# A nanobody against an archaeal ubiquitin-like protein

The target is a ubiquitin-like domain-containing protein from Archaea.

Target sequence: MVIKLTVKNLTNGATIRVEAEPNDSISDIIESAAEFWNFREGAYVLKKGKKMLRGSMTVSEAGLLNEDVVELIPDPEGGCRWRCRRRSSSGGSSAN

Starting nanobody: EVQLVESGGGLVQAGGSLRLSCAASGFTDSDGYMGWYRQAPGKQRVVVASIVEGKIPIYPDSVKGRFTISRDNAKNTVYLQMNSLKPEDTAVYYCAKRVRAGGGWSLHWGQGTQVTVSS

The predicted pose of the binder on its target:
Amino acid sequence: MVIKLTVKNLTNGATIRVEAEPNDSISDIIESAAEFWNFREGAYVLKKGKKMLRGSMTVSEAGLLNEDVVELIPDPEGGCRWRCRRRSSSGGSSAN
Amino acid sequence: EVQLVESGGGLVQAGGSLRLSCAASGFTDSDGYMGWYRQAPGKQRVVVASIVEGKIPIYPDSVKGRFTISRDNAKNTVYLQMNSLKPEDTAVYYCAKRVRAGGGWSLHWGQGTQVTVSS
Repeated sequence: MVIKLTVKNLTNGATIRVEAEPNDSISDIIESAAEFWNFREGAYVLKKGKKMLRGSMTVSEAGLLNEDVVELIPDPEGGCRWRCRRRSSSGGSSAN
Repeated sequence: EVQLVESGGGLVQAGGSLRLSCAASGFTDSDGYMGWYRQAPGKQRVVVASIVEGKIPIYPDSVKGRFTISRDNAKNTVYLQMNSLKPEDTAVYYCAKRVRAGGGWSLHWGQGTQVTVSS
């Protein structure tokens, strides 16, 4: 019943092992990985190869198999809430 | 208001197993993140397993399937089963729980328990 996945964080190169079940949702995996890496803000998506996996899919529906590798990336549609351009208000300091 | 009570550390021979326990009480928010961390002398404290309430266990590659975190939600307790222990696993192991503090959050740490793996 347990499916062991490798999740790569492409923003920092780190990898983790996730022990999921076929009925777990992709959004659950994303949220758990974000908590593990202590992400405070932002939206993320999971992809396998070139295919983006929708958060509402289950592991089974996404076709994920034991030992599969998936990648965690910032959601391209997440906008600039966290790192976006403002009116230069953070020009000299970090983009924090 | 949050208390973390750790147990199960000790001395074990290489190849052996230990089970750590961390009972949490008194937390004020429903944020269910708990994790196990370890710190070897002169090194940074690093996470070795994490779990959010009712969510998927997560591990770094460094433990390679030797560690298993589990949670008893009724007791607000997490366990770390450590198998096939190696001398490199020697460290102080900490339980941590995320708590809400003011306008944000912080980690509340246990006292730590020594795990020593001898050859």

The starting design lays its CDR2 loop along a target strand and the neighbouring helix. Binder Pro57 and Tyr59 form backbone hydrogen bonds with target Glu19 and Arg17, while binder Ile56 and Ile58 cover a largely hydrophobic patch between strand and helix. Framework Val47 and Pro60 rest against target Phe36, and binder Lys55 and Arg98 form salt bridges with the acidic helix.

Residues are numbered sequentially along each chain, not by an antibody scheme. Every structure and effect on binding described here is computed rather than measured.

## 1. S50V

Ser50, in the binder's CDR2, only grazes target Phe36. S50V is predicted to be a large loss for binding. The variant has no reliable pose, and so faint an original contact does not explain the loss, though a branched side chain may crowd its neighbours.

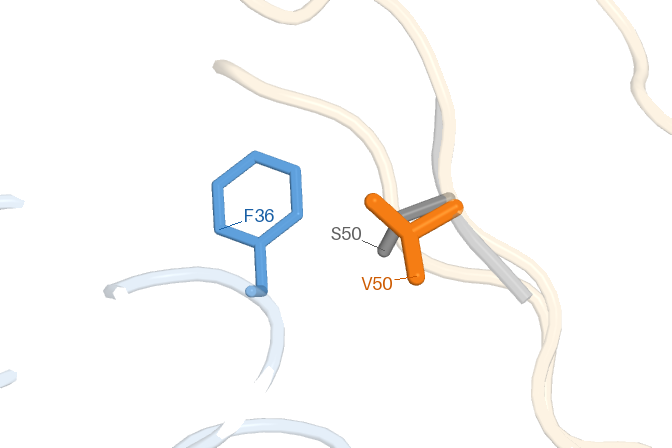
S50V near target Phe36, with the old side chain gray, the new one orange and the target blue. Dashes in these pictures mark polar contacts in a single prediction; some don't hold up in repeat predictions, and the text doesn't count them.

## 2. K55Q

Binder Lys55 forms salt bridges with Asp28 and Glu31 on the target helix. K55Q greatly weakens predicted binding. The new contacts are uncertain, but glutamine is neutral, and losing a positive charge beside two carboxylates is the likely cost.

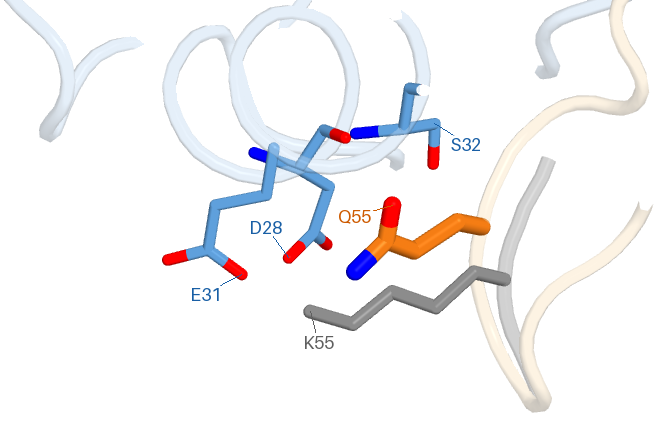
K55Q laid onto the earlier pose, with target Asp28, Glu31 and Ser32.

## 3. Y33R+I58S

Tyr33 in CDR1 leans on target Glu35, and Ile58 in CDR2 sits among target Ile16, Val18, Ser32 and Phe36. The modelled grip of the Y33R+I58S variant loosens sharply, and no dependable pose emerges. Serine probably leaves the hydrophobic patch poorly covered, but either mutation could be responsible.

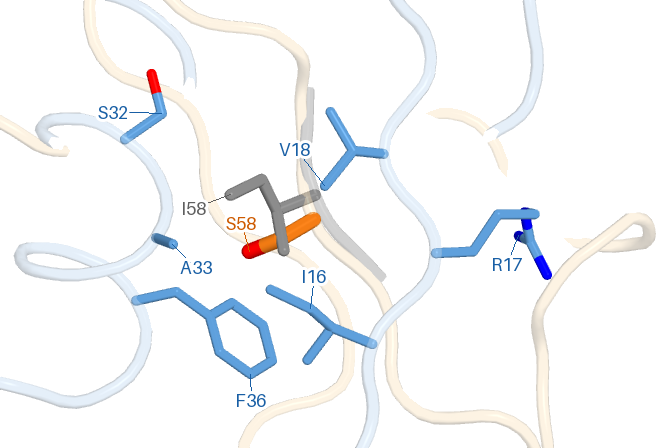
I58S laid onto the earlier pose, with target residues including Ile16, Val18 and Phe36.

## 4. Y59S

Binder Tyr59 pairs its backbone with target Arg17 and lies against Arg17 and Glu19. For Y59S, predicted binding is lower. The variant cannot be placed with confidence. Serine can make the same backbone bond, so the loss suggests that the ring adds useful packing.

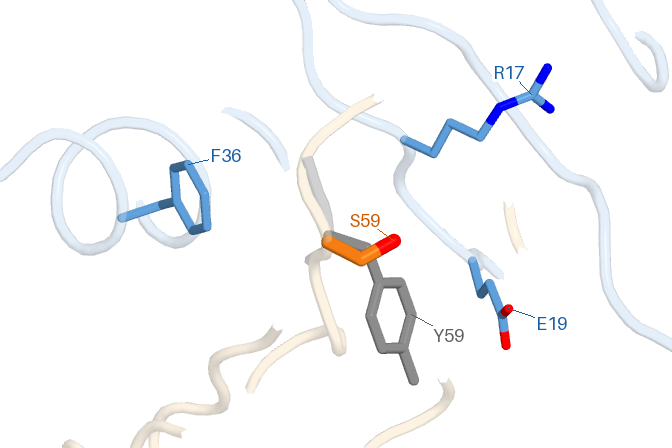
Y59S with target Arg17, Glu19 and Phe36.

## 5. I58F

Binder Ile58 reaches between Ile16 and Val18 on the target strand and Ser32 and Phe36 on the helix. I58F is a large loss for computed binding. Its pose is unresolved, but a rigid aromatic ring is probably too bulky for this space, however hydrophobic the lining.

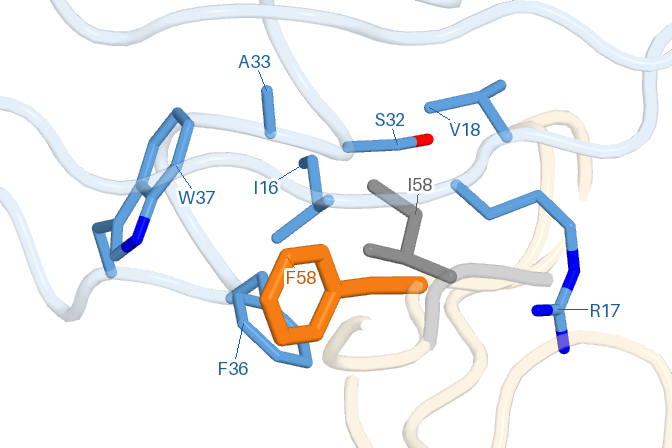
I58F laid onto the earlier pose, with target residues including Ile16, Val18, Phe36 and Trp37.

## 6. V52I

Val52 in CDR2 makes marginal contact with target Glu35. V52I weakens predicted binding and leaves the pose uncertain. Isoleucine adds just one carbon, which may mean that there is little spare room beside the helix.

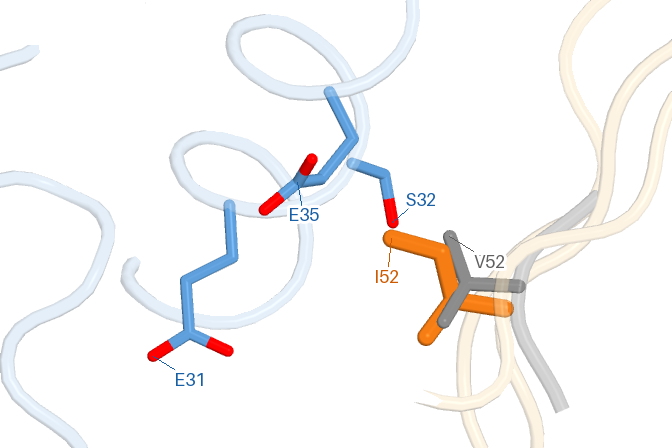
V52I with target Glu31, Ser32 and Glu35.

## 7. I58V

This step removes one carbon from binder Ile58, which contacts target Ile16, Val18, Ser32 and Phe36. The modelled grip of the I58V variant tightens. Valine keeps the same partners, so the contacts alone do not explain the gain. Taken with I58F, it suggests a shallow site where a compact hydrophobic group settles more easily. I58V is carried forward.

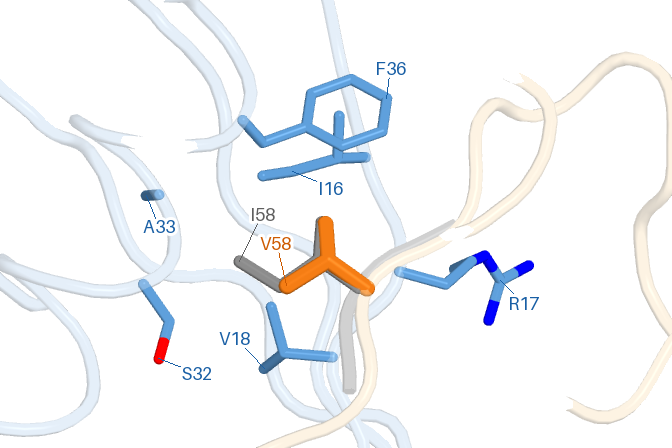
I58V among target residues including Ile16, Val18, Ser32 and Phe36.

## 8. R98Y

In the best design so far, Arg98 of CDR3 lies against target Glu35 and forms a salt bridge with it. For R98Y, predicted binding is much lower. No trustworthy pose results, but tyrosine cannot supply the charge pairing, which probably accounts for the loss.

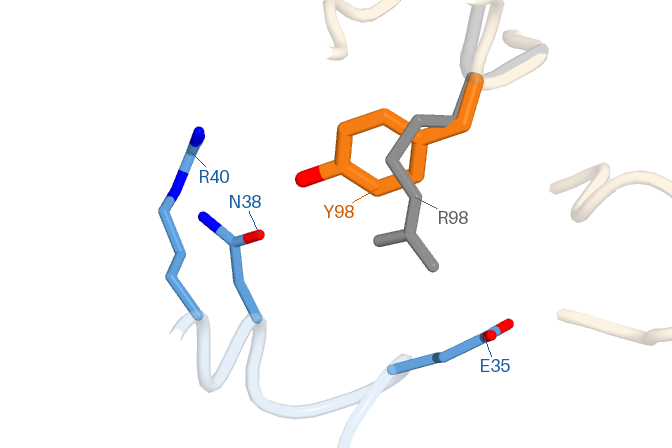
R98Y laid onto the earlier pose, with target Glu35, Asn38 and Arg40.

## 9. P57A+R98A

Binder Pro57 rests on target Glu19 and bonds to its backbone, while binder Arg98 pairs with target Glu35. P57A+R98A is a large predicted loss for binding, with no settled pose. The pair removes a backbone restraint and a salt bridge together, and their shares cannot be separated.

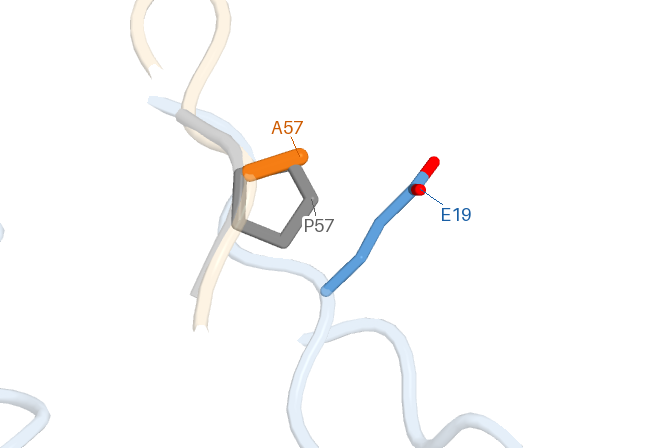
P57A beside target Glu19.

## 10. Y33R+S50R

In the best design so far, binder Tyr33 and Ser50 only brush target Glu35 and Phe36, respectively. Y33R+S50R greatly weakens computed binding. Where the arginines lie is unclear. Their bulk may outweigh any attraction to the acidic helix, though neither is tested alone.

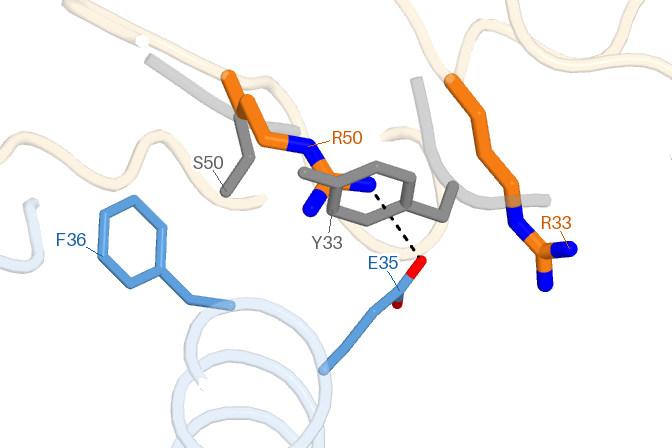
Y33R+S50R with target Glu35 and Phe36.

## 11. Y33K

Here binder Tyr33, in light contact with target Glu35, changes alone. The predicted grip of the Y33K variant loosens markedly. Lysine makes an equally faint contact and no salt bridge. The contacts leave the loss unexplained, but the ring may support the binder's surrounding loops.

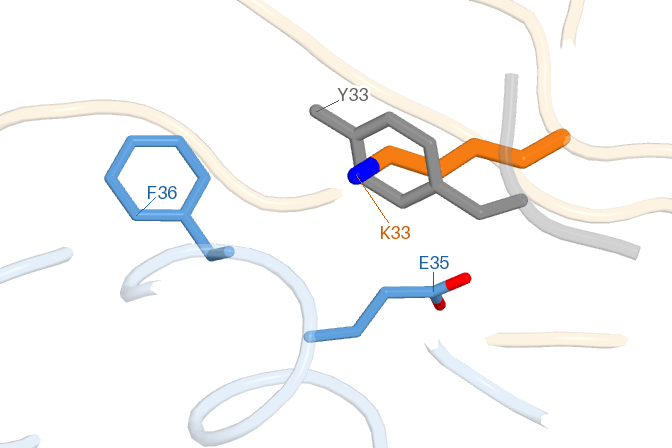
Y33K with target Glu35 and Phe36.

## 12. P57N

Binder Pro57 meets target Glu19 through packing and a backbone hydrogen bond. For P57N, computed binding is much lower. Asparagine keeps both interactions and even adds a hydrogen bond to Glu19, while binder Arg98 now lies near the like-charged target Arg83. That repulsion, or the loss of proline's rigidity, may outweigh the extra bond.

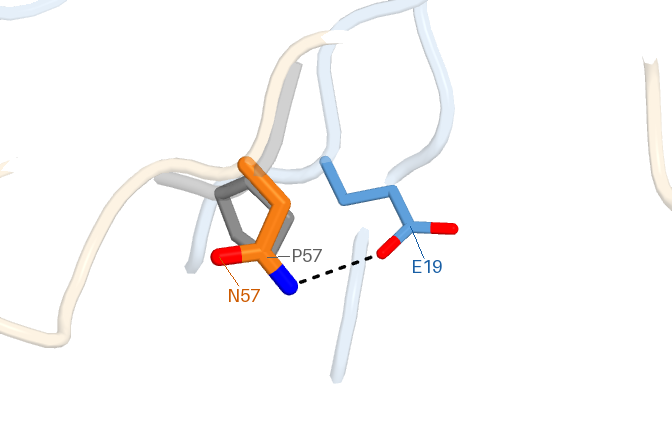
P57N beside target Glu19, with the old binder laid onto the new pose.

## 13. I56G

Binder Ile56 lies against target Asp24, Asp28, Ile29 and Ser32 in the best design so far. I56G is a large loss for predicted binding. The variant has no well-defined placement. Glycine removes the whole side chain, probably leaving a gap at the helix and making CDR2 more flexible.

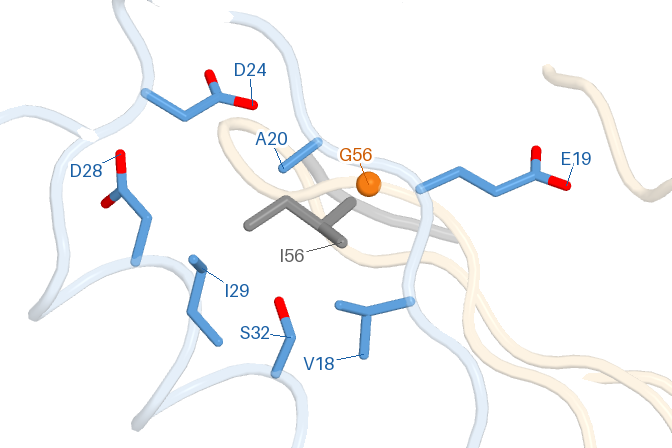
I56G laid onto the earlier pose, with target residues including Asp24, Asp28, Ile29 and Ser32.

## 14. W105R

Trp105 in CDR3 has no lasting contact with the target. W105R greatly improves predicted binding. Arginine forms a salt bridge with target Glu35 and lies along target Arg40, and binder Val52 now rests on Glu35. The long cationic side chain probably helps by reaching the carboxylate from a previously idle position. W105R joins I58V in the best design so far.

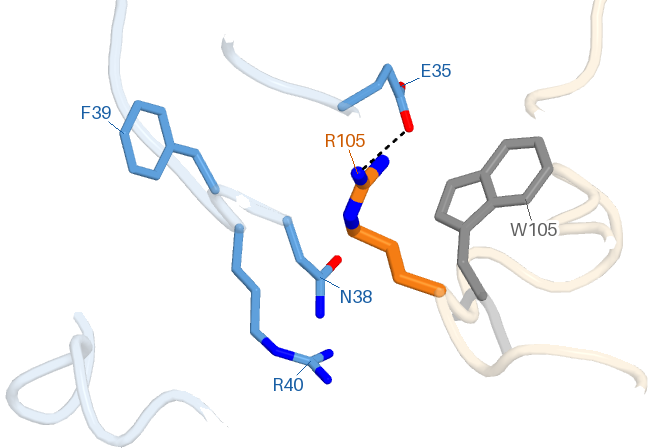
W105R with target Glu35, Asn38, Phe39 and Arg40.

## 15. Y33K

With Arg105 present, binder Tyr33 sits against target Glu35, and this step again replaces it with lysine. The modelled grip of the Y33K variant loosens sharply. Lysine keeps the contact and adds a hydrogen bond to the Glu35 backbone, yet forms no salt bridge. A loss in both backgrounds suggests that the ring's shape matters more here than charge.

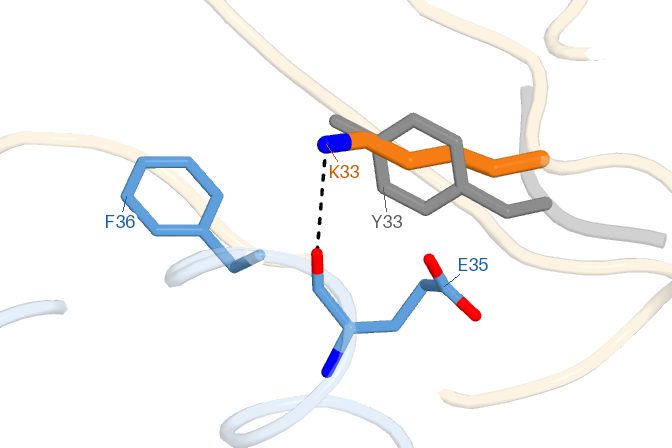
Y33K beside target Glu35 and Phe36.

## 16. E53N+R100Y

Neither Glu53 in CDR2 nor Arg100 in CDR3 touches the target consistently. For E53N+R100Y, predicted binding is higher. Asn53 and Tyr100 only skim target Glu31 and Glu35, respectively, but the pose shifts and binder Val52 gains contact with target Glu31 and Ser32. Removing a negative charge near the acidic helix may help, although this step isolates neither mutation. Both are carried forward.

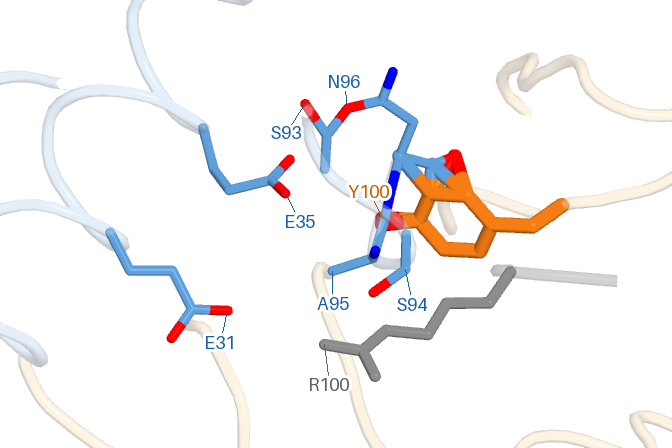
R100Y with target Glu31, Glu35 and Ser93 to Asn96.

## 17. P57Y

Binder Pro57 still lies against target Glu19 and bonds to its backbone. P57Y is a large computed loss for binding. Tyrosine keeps the bond but not the packing, and the pose shifts. Binder Lys55 gains a salt bridge with target Asp24, but binder Val52 parts from target Glu31 and Glu35, and binder Arg98 loses its bond to the Glu35 backbone. As with P57N, the result suggests that proline holds CDR2 in a favorable shape.

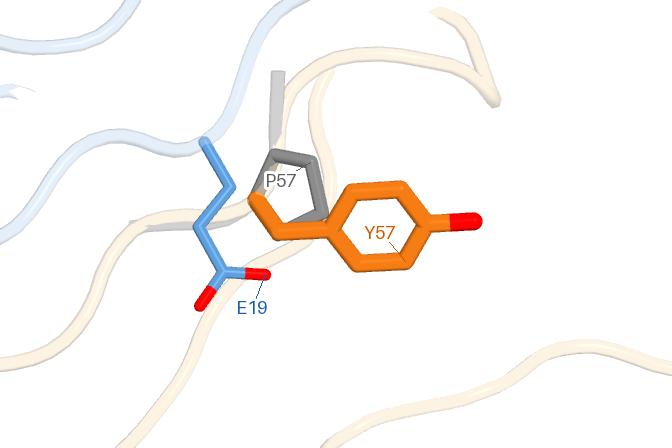
P57Y beside target Glu19.

## 18. Y100F

This step removes the hydroxyl from binder Tyr100, which lightly touches target Glu35. Y100F has essentially no effect on predicted binding. Phenylalanine makes no persistent contact, the pose shifts, and binder Arg105 loses a hydrogen bond to the backbone of target Phe39. The hydroxyl appears dispensable, but the mutation brings no gain and Tyr100 stays.

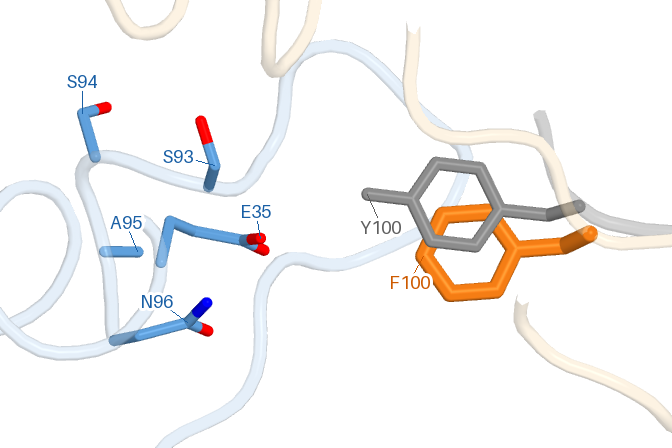
Y100F with target Glu35 and Ser93 to Asn96.

## What the target asks of a binder

The best design overall is I58V+W105R+E53N+R100Y. It is predicted to bind far better than the start, and its interface is modelled with confidence.

Final sequence: EVQLVESGGGLVQAGGSLRLSCAASGFTDSDGYMGWYRQAPGKQRVVVASIVNGKIPVYPDSVKGRFTISRDNAKNTVYLQMNSLKPEDTAVYYCAKRVYAGGGRSLHWGQGTQVTVSS

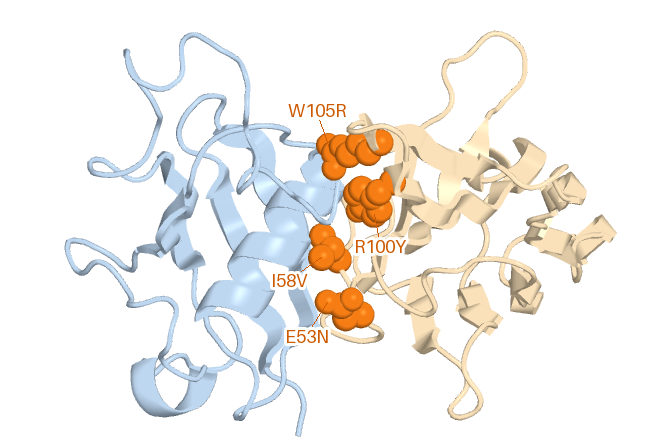
The final complex, with the target pale blue, the binder pale orange and the side chains that differ from the start as orange spheres.

Along the target strand, the predictions favor a CDR2 that pairs its backbone with Arg17 and Glu19, with proline at binder position 57 and tyrosine at 59. Between strand and helix they favor closely fitted aliphatic groups: isoleucine at 56 and valine at 52 and 58. Position 50 does best as a small serine, near the target Phe36 that framework Val47 and Pro60 cover.

Along the acidic helix, they favor positive charge at particular sites. Binder Lys55 pairs with target Asp28, and binder Arg98 and Arg105 converge on target Glu35 while hydrogen bonding to the following loop at Asn38. Arg105 is favored despite the like charge of nearby target Arg40. Neutral residues at binder positions 53 and 100 are preferred as a pair, with tyrosine or phenylalanine serving at 100.

The predictions disfavor adding bulk at binder positions 50, 52 or 58, stripping the side chain from 56 or 59, replacing Pro57, neutralizing Lys55 or Arg98, and trading Tyr33 for a cation. Positive charge is expected to help where it reaches a target carboxylate and leaves the existing packing intact.